The target is a transcription elongation factor from Hyphomicrobiales, or possibly one domain of it: MHASLPPVMMTHKDHRRLMRTARELAEQVHPLASPLRRELDRATLHAPDQLPDDVVTLDRFVTYRLADGGRVERRALILSEDGMWPHAEVSVLTPVGLSLLGLRPGDRMPVIGSDGPMDAWVEVEGVGLRVTGGLMPVRL

The starting design is a 65-residue minibinder: SEEEKRREEREKLERYLSRAQAKLAVLKEELAQGLKYFSSEAILKAFIRMTEKWIKALEAAIAAL

Predicted structure:
């Protein structure tokens, strides 16, 4: 393990939604059930008006980069069981999407694989309508 | 009844298995055709491996019923 992980922030409402999802994934024997539960267990919970506007949350646009030489990607973080793969979306039910959940611009996180953290990482560049250090959403 | 519960659980797991198999087919097609929705081949292969593990776990759960 490398340096300590960035904090994960979310609203009480999203935490309840995602806890229900983690239980559903466990019923499906899905490999990300345990990783999702671990992220939810370490999350700090906030009222909606107390959550910073630049936290990566469900149904929001996120701009991020995969490690070294990675292009900036711009995708909406979604909660979907259908396995949608449009270039404009990333599901929290995937290694990359799970790793982005609850982070803020500047945070780095190892990509969470089915066998634990991978040798790859994501770095959050920006979130939705917030400007942090020059990062802007371009389009969905 | 216990038989009816087991039948319903089997049908549910089979629906998940079908969904996982469909996802695997889409992922493998992207790998064969070139990256369209993924930023790196390594990440795409990680998704494929995850989906293969999911299928295997579902098959084992169905067999155990």
């Amino acid at each position: 393990m490398h340096a300590s992980l960035p904090p994960v922030m979310m609203t009480h409402k999203d935490h309840r939604r995602l806890m229900r999802t983690a239980r559903e994934l466990a019923e499906q024997v899905h490999p990300l059930a345990s990783p999702l539960r671990r992220e939810l267990d370490r999350a700090t919970l906030h009222a909606p008006d107390q959550l910073p506007d630049d936290v990566v949350t469900l149904d929001r646009f996120v701009t991020y980069r995969l490690a070294d030489g990675g292009r900036v990607e711009r995708r909406a973080l979604i909660l979907s069981e259908d396995g949608m793969w449009p270039h404009a979306e990333v599901s929290v039910l995937t290694p990359v999407g799970l790793s982005l959940l609850g982070l803020r611009p500047g945070d780095r996180m190892p990509v969470i694989g089915s066998d634990g953290p991978m040798d790859a990482w994501v770095e959050v560049e920006g979130v939705g309508l917030r400007v942090t250090g020059g990062l802007m959403p371009v389009r969905l | 009844s216990e038989e009816e519960k087991r039948r319903e659980e089997r049908e549910k797991l089979e629906r998940y298995l079908s969904r996982a198999q469909a996802k695997l087919a889409v992922l493998k097609e992207e790998l064969a055709q070139g990256l369209k929705y993924f930023s790196s081949e390594a990440i795409l292969k990680a998704f494929i491996r995850m989906t293969e593990k999911w299928i295997k776990a579902l098959e084992a759960a169905i067999a155990a019923l």

The target site combines a stretch from Glu27 to Leu32 with nonpolar residues such as Leu66, Pro95, Val96, Val111 and Met118, and the acidic Glu73, Glu81 and Asp115. All structures and binding effects here are computed, not measured, and may be mistaken.

Each candidate is made from the template, the best design so far. The first template is the starting design, which cannot be placed reliably on the target. Substitutions are always in the binder.

## Candidate 1

Lys12 to Arg and Phe38 to Gly are predicted to improve binding. The binder now takes a defined position, with Arg12 in its first helix hydrogen-bonding to the backbone of target Glu27. Gly38, in the loop, makes no lasting contact but may ease the turn between the helices. Either could be responsible, and both enter the template.

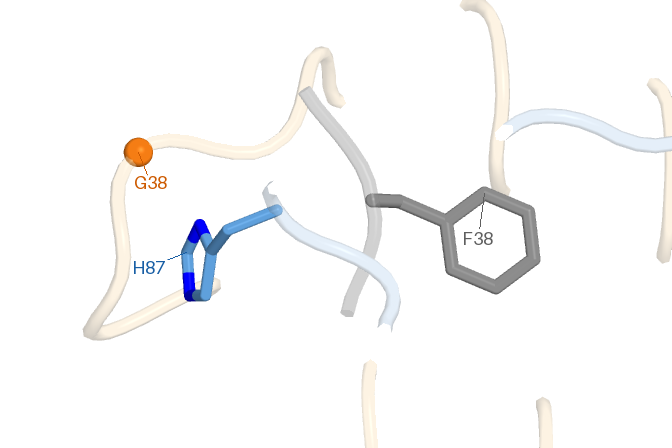
Phe38 to Gly near target His87, with the old binder laid onto the new pose (old side chain gray, new residue orange, target residues blue). These views use one predicted model apiece and draw its polar contacts as dashes; the text follows the consensus of the predictions, so the two can differ.

## Candidate 2

Relative to the template, Ala46 to Ile with Ala57 to Leu is expected to favor complex formation strongly. Both lie in the second helix. As the binder shifts, position 46 keeps target Pro95 and trades Met118 for Val111 and Gly113, while position 57 goes from grazing target Val29 to resting against Pro31. Larger nonpolar side chains plausibly fill space that alanine leaves empty. A salt bridge from binder Arg49 to target Asp119 also replaces one from binder Lys53 to target Asp115. Both substitutions are kept.

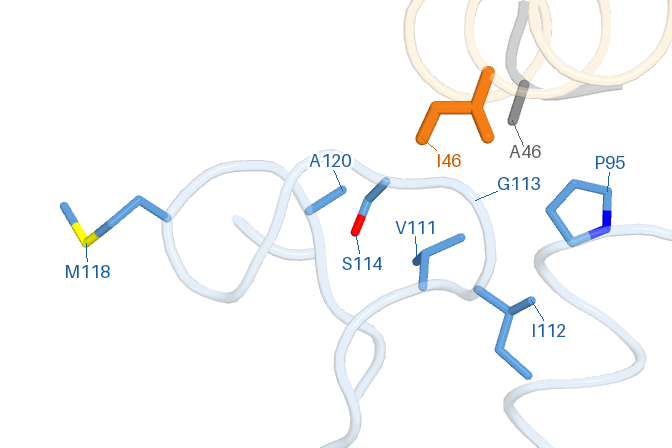
Ala46 to Ile among target Pro95, Val111, Gly113 and Met118.

## Candidate 3

Introduced together, Arg49 to Leu, Thr51 to Val and Ala61 to Arg are a predicted improvement. Position 49 gives up its salt bridge, and position 51 still has no stable target partner. Arg61 newly reaches target Val29, binder Ile46 exchanges target Val111 for Val96 and Met118, and binder Lys23 hydrogen-bonds to the backbone of target Glu81. These gains may outweigh the losses, and all three substitutions are carried forward.

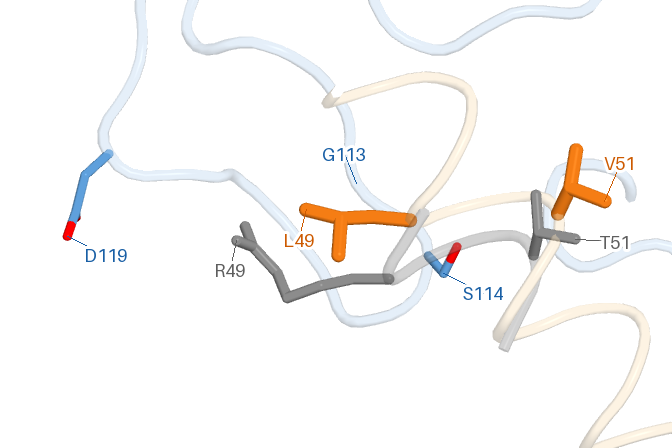
Arg49 to Leu and Thr51 to Val, with target Gly113, Ser114 and Asp119.

## Candidate 4

Lys23 to Ile with Glu30 to Lys is predicted to preserve affinity. Isoleucine cannot donate the hydrogen bond to target Glu81, while position 30 goes from brushing target Pro86 to lying against Trp85. Loss and gain may cancel, and the template stays.

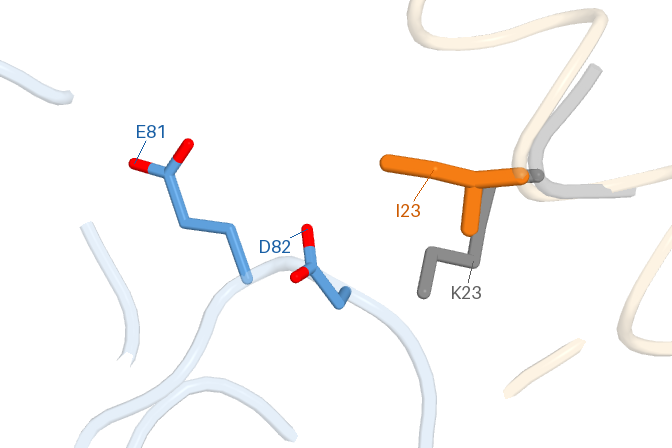
Lys23 to Ile beside target Glu81 and Asp82.

## Candidate 5

With Ile46 to Leu and Lys53 to Glu, computed binding holds. Leu46 leaves target Pro95 and Val96 but finds other nonpolar partners in Leu66, Val111 and Ala120. Glu53 loses lysine's salt bridge to target Asp115, which suggests that this bridge is dispensable, although a new one between binder Lys23 and target Glu81 may compensate. Neither substitution is kept.

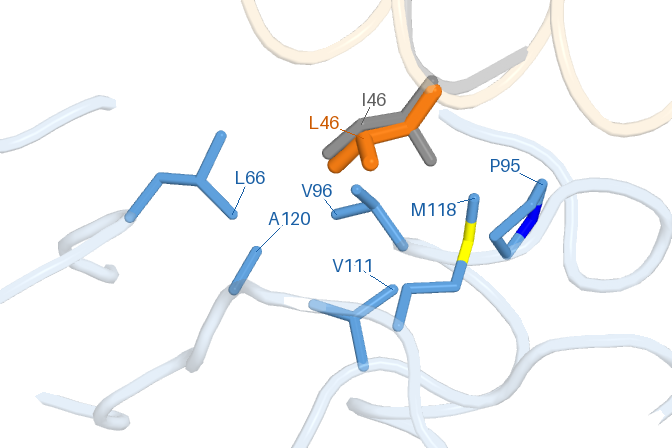
Ile46 to Leu among target Leu66, Pro95, Val111 and Met118.

## Candidate 6

Relative to the template, Ile46 to Val with Lys53 to Val is modelled as disfavoring the complex. The binder shifts, and Val46 retains target Pro95 but loses Val96 and Met118. Val53 keeps only target Pro31. Valine may be too short at position 46, though the pairing leaves this unproven. Both are discarded.

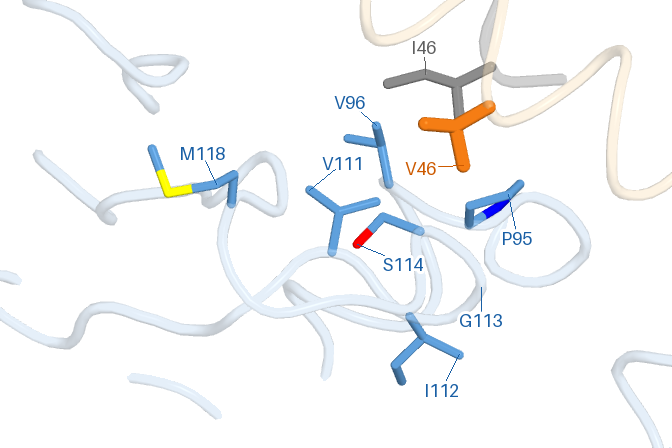
Ile46 to Val with target Pro95, Val96, Ser114 and Met118.

## Candidate 7

In this binder, Met50 to Ile and Trp54 to Ala are a large predicted setback. In the template, Met50 nestles among target His30, Pro31, Leu32 and Pro95, while Trp54 covers target His30 and Pro31 and hydrogen-bonds to the backbone of Gln28. The candidate has no dependable placement and is dropped. Together, the flexible chain and broad ring probably anchor the interface.

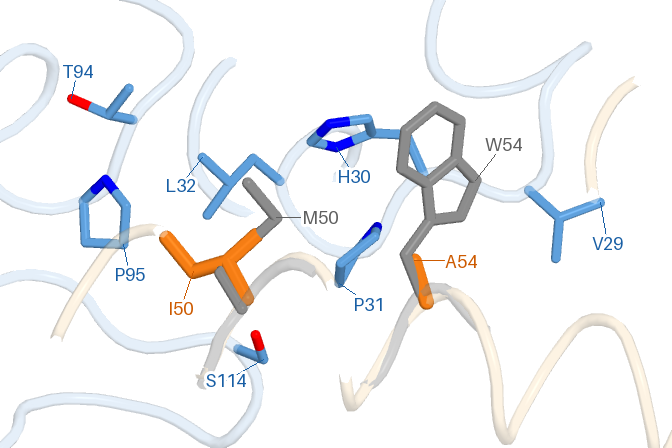
Met50 to Ile and Trp54 to Ala, laid onto the template's pose, with target His30, Pro31, Leu32 and Pro95.

## Candidate 8

Leu44 to Pro with Arg61 to Ile is predicted to reduce affinity. Position 44 loses its contact with target Pro86, whereas Ile61 still meets target Val29. Proline lacks the backbone hydrogen that a helix uses for bonding, so it is the likelier cause, though it is not tested alone. The template is unchanged.

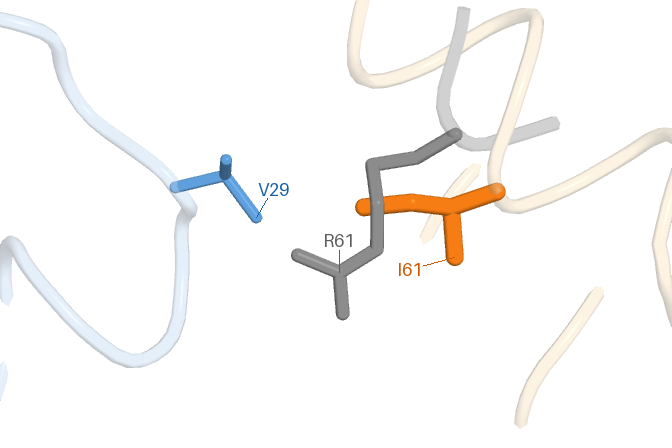
Arg61 to Ile beside target Val29.

## Candidate 9

The substitutions here are Gly38 to Glu, Ser39 to Tyr and Leu57 to Ile, and predicted binding worsens. Positions 38 and 39 only skim the target, before and after. Position 57 moves from target Pro31 to Val29, and binder Lys23 loses its hydrogen bond. Poorer coverage of the proline or a less pliable loop could be responsible. None is retained.

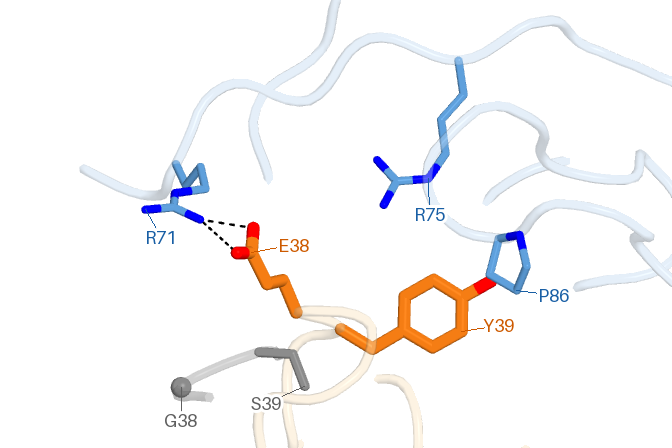
Gly38 to Glu and Ser39 to Tyr near target Arg71, Arg75 and Pro86, with the old binder laid onto the new pose.

## Candidate 10

Against the template, Tyr16 to Phe with Ile46 to Ser is expected to disfavor complex formation. Phe16 lies against target Gln28 as tyrosine does. The small, polar Ser46, however, loses target Val96 and Met118 and scarcely reaches Pro95. As with valine, too little nonpolar bulk is a reasonable explanation. The pair is set aside.

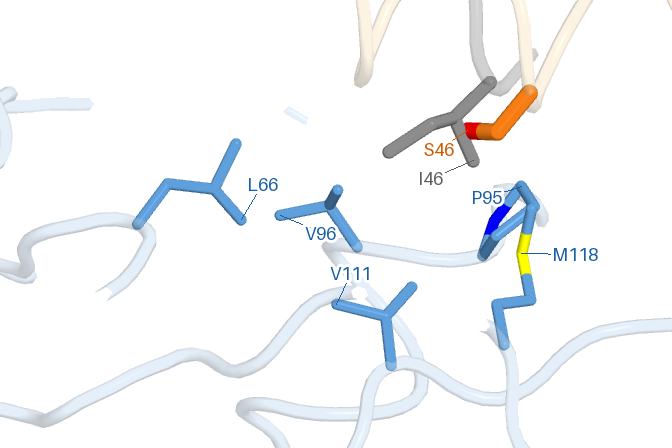
Ile46 to Ser with target Pro95, Val96 and Met118.

## Candidate 11

Introduced together, Lys23 to Tyr and Met50 to Leu are a severe setback for computed binding. Tyr23 touches target Glu81 without the hydrogen bond, and Leu50 keeps all of methionine's neighbors. The contacts do not explain so large a drop, although branched leucine may fit less comfortably than methionine. The template stands.

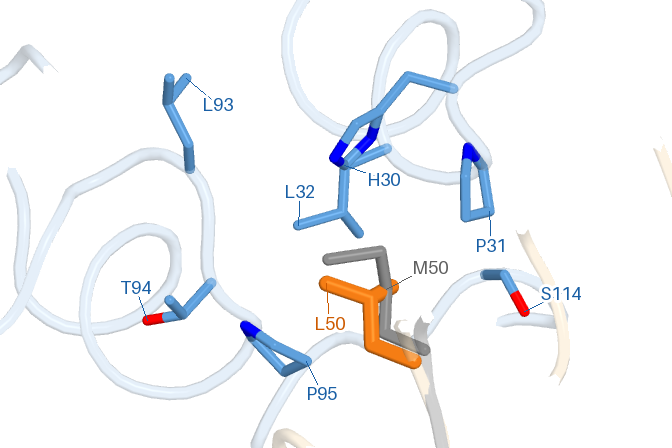
Met50 to Leu among target His30, Pro31, Leu32 and Pro95.

## Candidate 12

Tyr16 to Thr, Ile43 to Leu and Lys53 to Gly are predicted to maintain the template's affinity. Thr16 still meets target Gln28, and position 43 keeps target Arg75 while exchanging Tyr64 for Val96. Gly53 gives up target Pro31, Ser114 and Asp115, again suggesting that the lysine contributes less than its contacts imply. None is adopted.

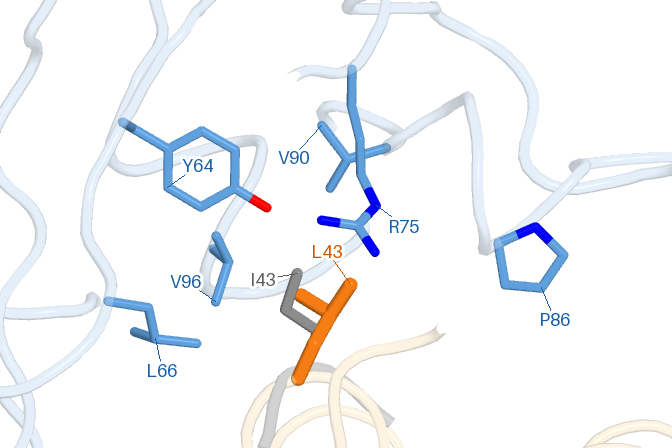
Ile43 to Leu with target Tyr64, Arg75 and Val96.

## Candidate 13

For Ile43 to Thr with Lys53 to Leu, modelled binding holds. Thr43 leaves target Tyr64 and Arg75 for Val96, and Leu53 keeps target Pro31 without the salt bridge. The backbone of binder Ser40 gains a hydrogen bond to target Glu73. Both substituted positions appear tolerant, and the template remains.

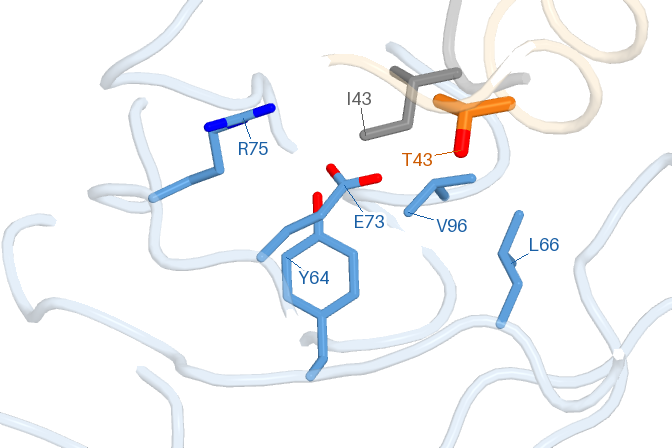
Ile43 to Thr with target Tyr64, Glu73, Arg75 and Val96.

## Candidate 14

Relative to the template, Ser39 to Asn with Met50 to Arg is predicted to disfavor the complex sharply. No reliable binding position emerges, and both are rejected. Ser39 only grazes target Arg71 in the template, so the more probable cause is a charge forced into methionine's largely nonpolar niche.

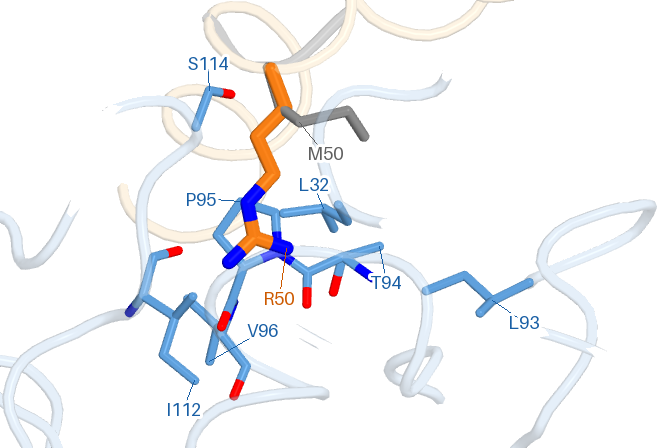
Met50 to Arg, laid onto the template's pose, near target Leu32, Thr94 and Pro95.

## Candidate 15

In this binder, Arg19 to Lys and Phe47 to Asn are a predicted gain for binding. Arg19 has no persistent target partner, whereas Lys19 forms a salt bridge with target Glu81. The smaller, polar Asn47 keeps target Thr94 and releases Met84. The new charge pair may explain the gain, but its effect is not isolated. Both join the template.

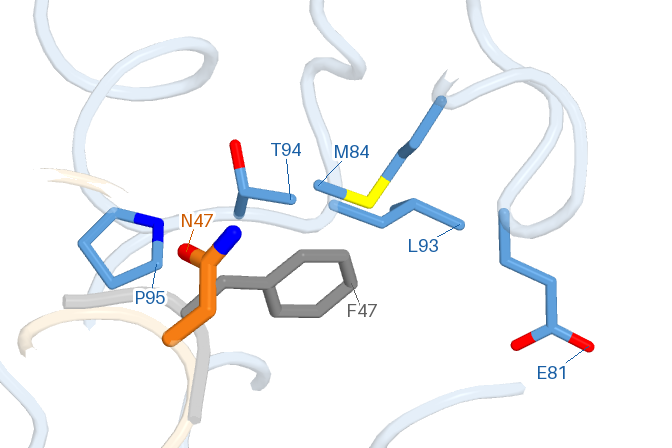
Phe47 to Asn with target Glu81, Met84 and Thr94.

## Candidate 16

Leu13 to Phe with Ser40 to Tyr is expected to preserve affinity. Both original residues make only glancing contact, whereas Phe13 rests on target Val29 and Tyr40 on target Pro86. Extra aromatic contact at these spots seems to add little, and neither is kept.

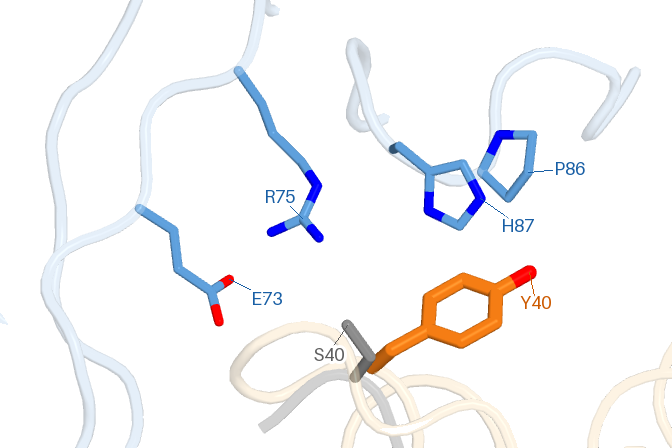
Ser40 to Tyr near target Glu73 and Pro86.

## Candidate 17

With Tyr37 to Arg and Ile43 to Val, predicted binding holds. Loop position 37 loses a faint contact with target His87, and the shorter Val43 only brushes target Leu66, against which isoleucine sits in the current template. Neither contact appears essential, and the template stays.

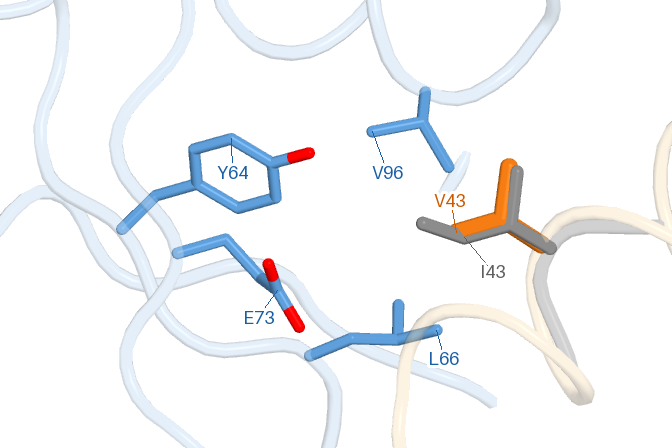
Ile43 to Val near target Leu66 and Val96.

## The resulting design

Candidate 15, which inherits the substitutions of candidates 1, 2 and 3, is the best overall and is predicted to bind far better than the start: SEEEKRREERERLERYLSKAQAKLAVLKEELAQGLKYGSSEAILKINILMVEKWIKLLEARIAAL

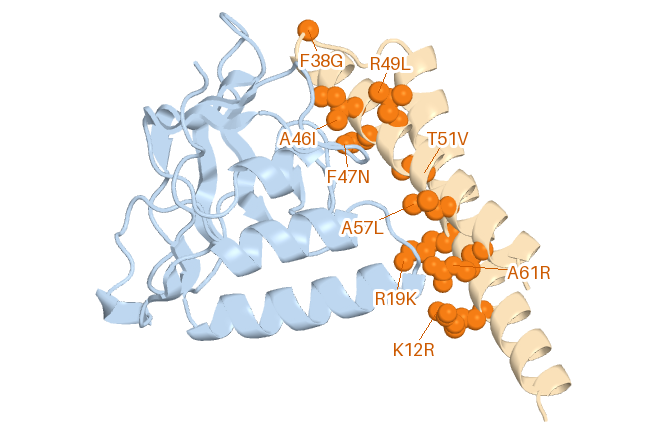
The final complex, with the target pale blue, the binder pale orange and side chains that differ from the start as orange spheres.

The predictions favor an interface carried by the binder's second helix. Met50 belongs between target Pro31, Leu32 and Pro95, with Trp54 and Leu57 also covering target Pro31. Position 46 calls for a large aliphatic side chain, isoleucine or leucine, facing the nonpolar patch around target Val111 and Met118. Around this core, the favored design sets Leu58 and Arg61 against target Val29, Arg12 by the backbone of target Glu27, and Lys19 and Lys23 by target Glu81. Binder positions 43 and 53 accept varied side chains.

The changes to avoid, each seen only alongside other substitutions, are replacing Met50, removing the Trp54 ring, shrinking Ile46, putting proline in the second helix, and altering Gly38, Ser39 and Leu57 together.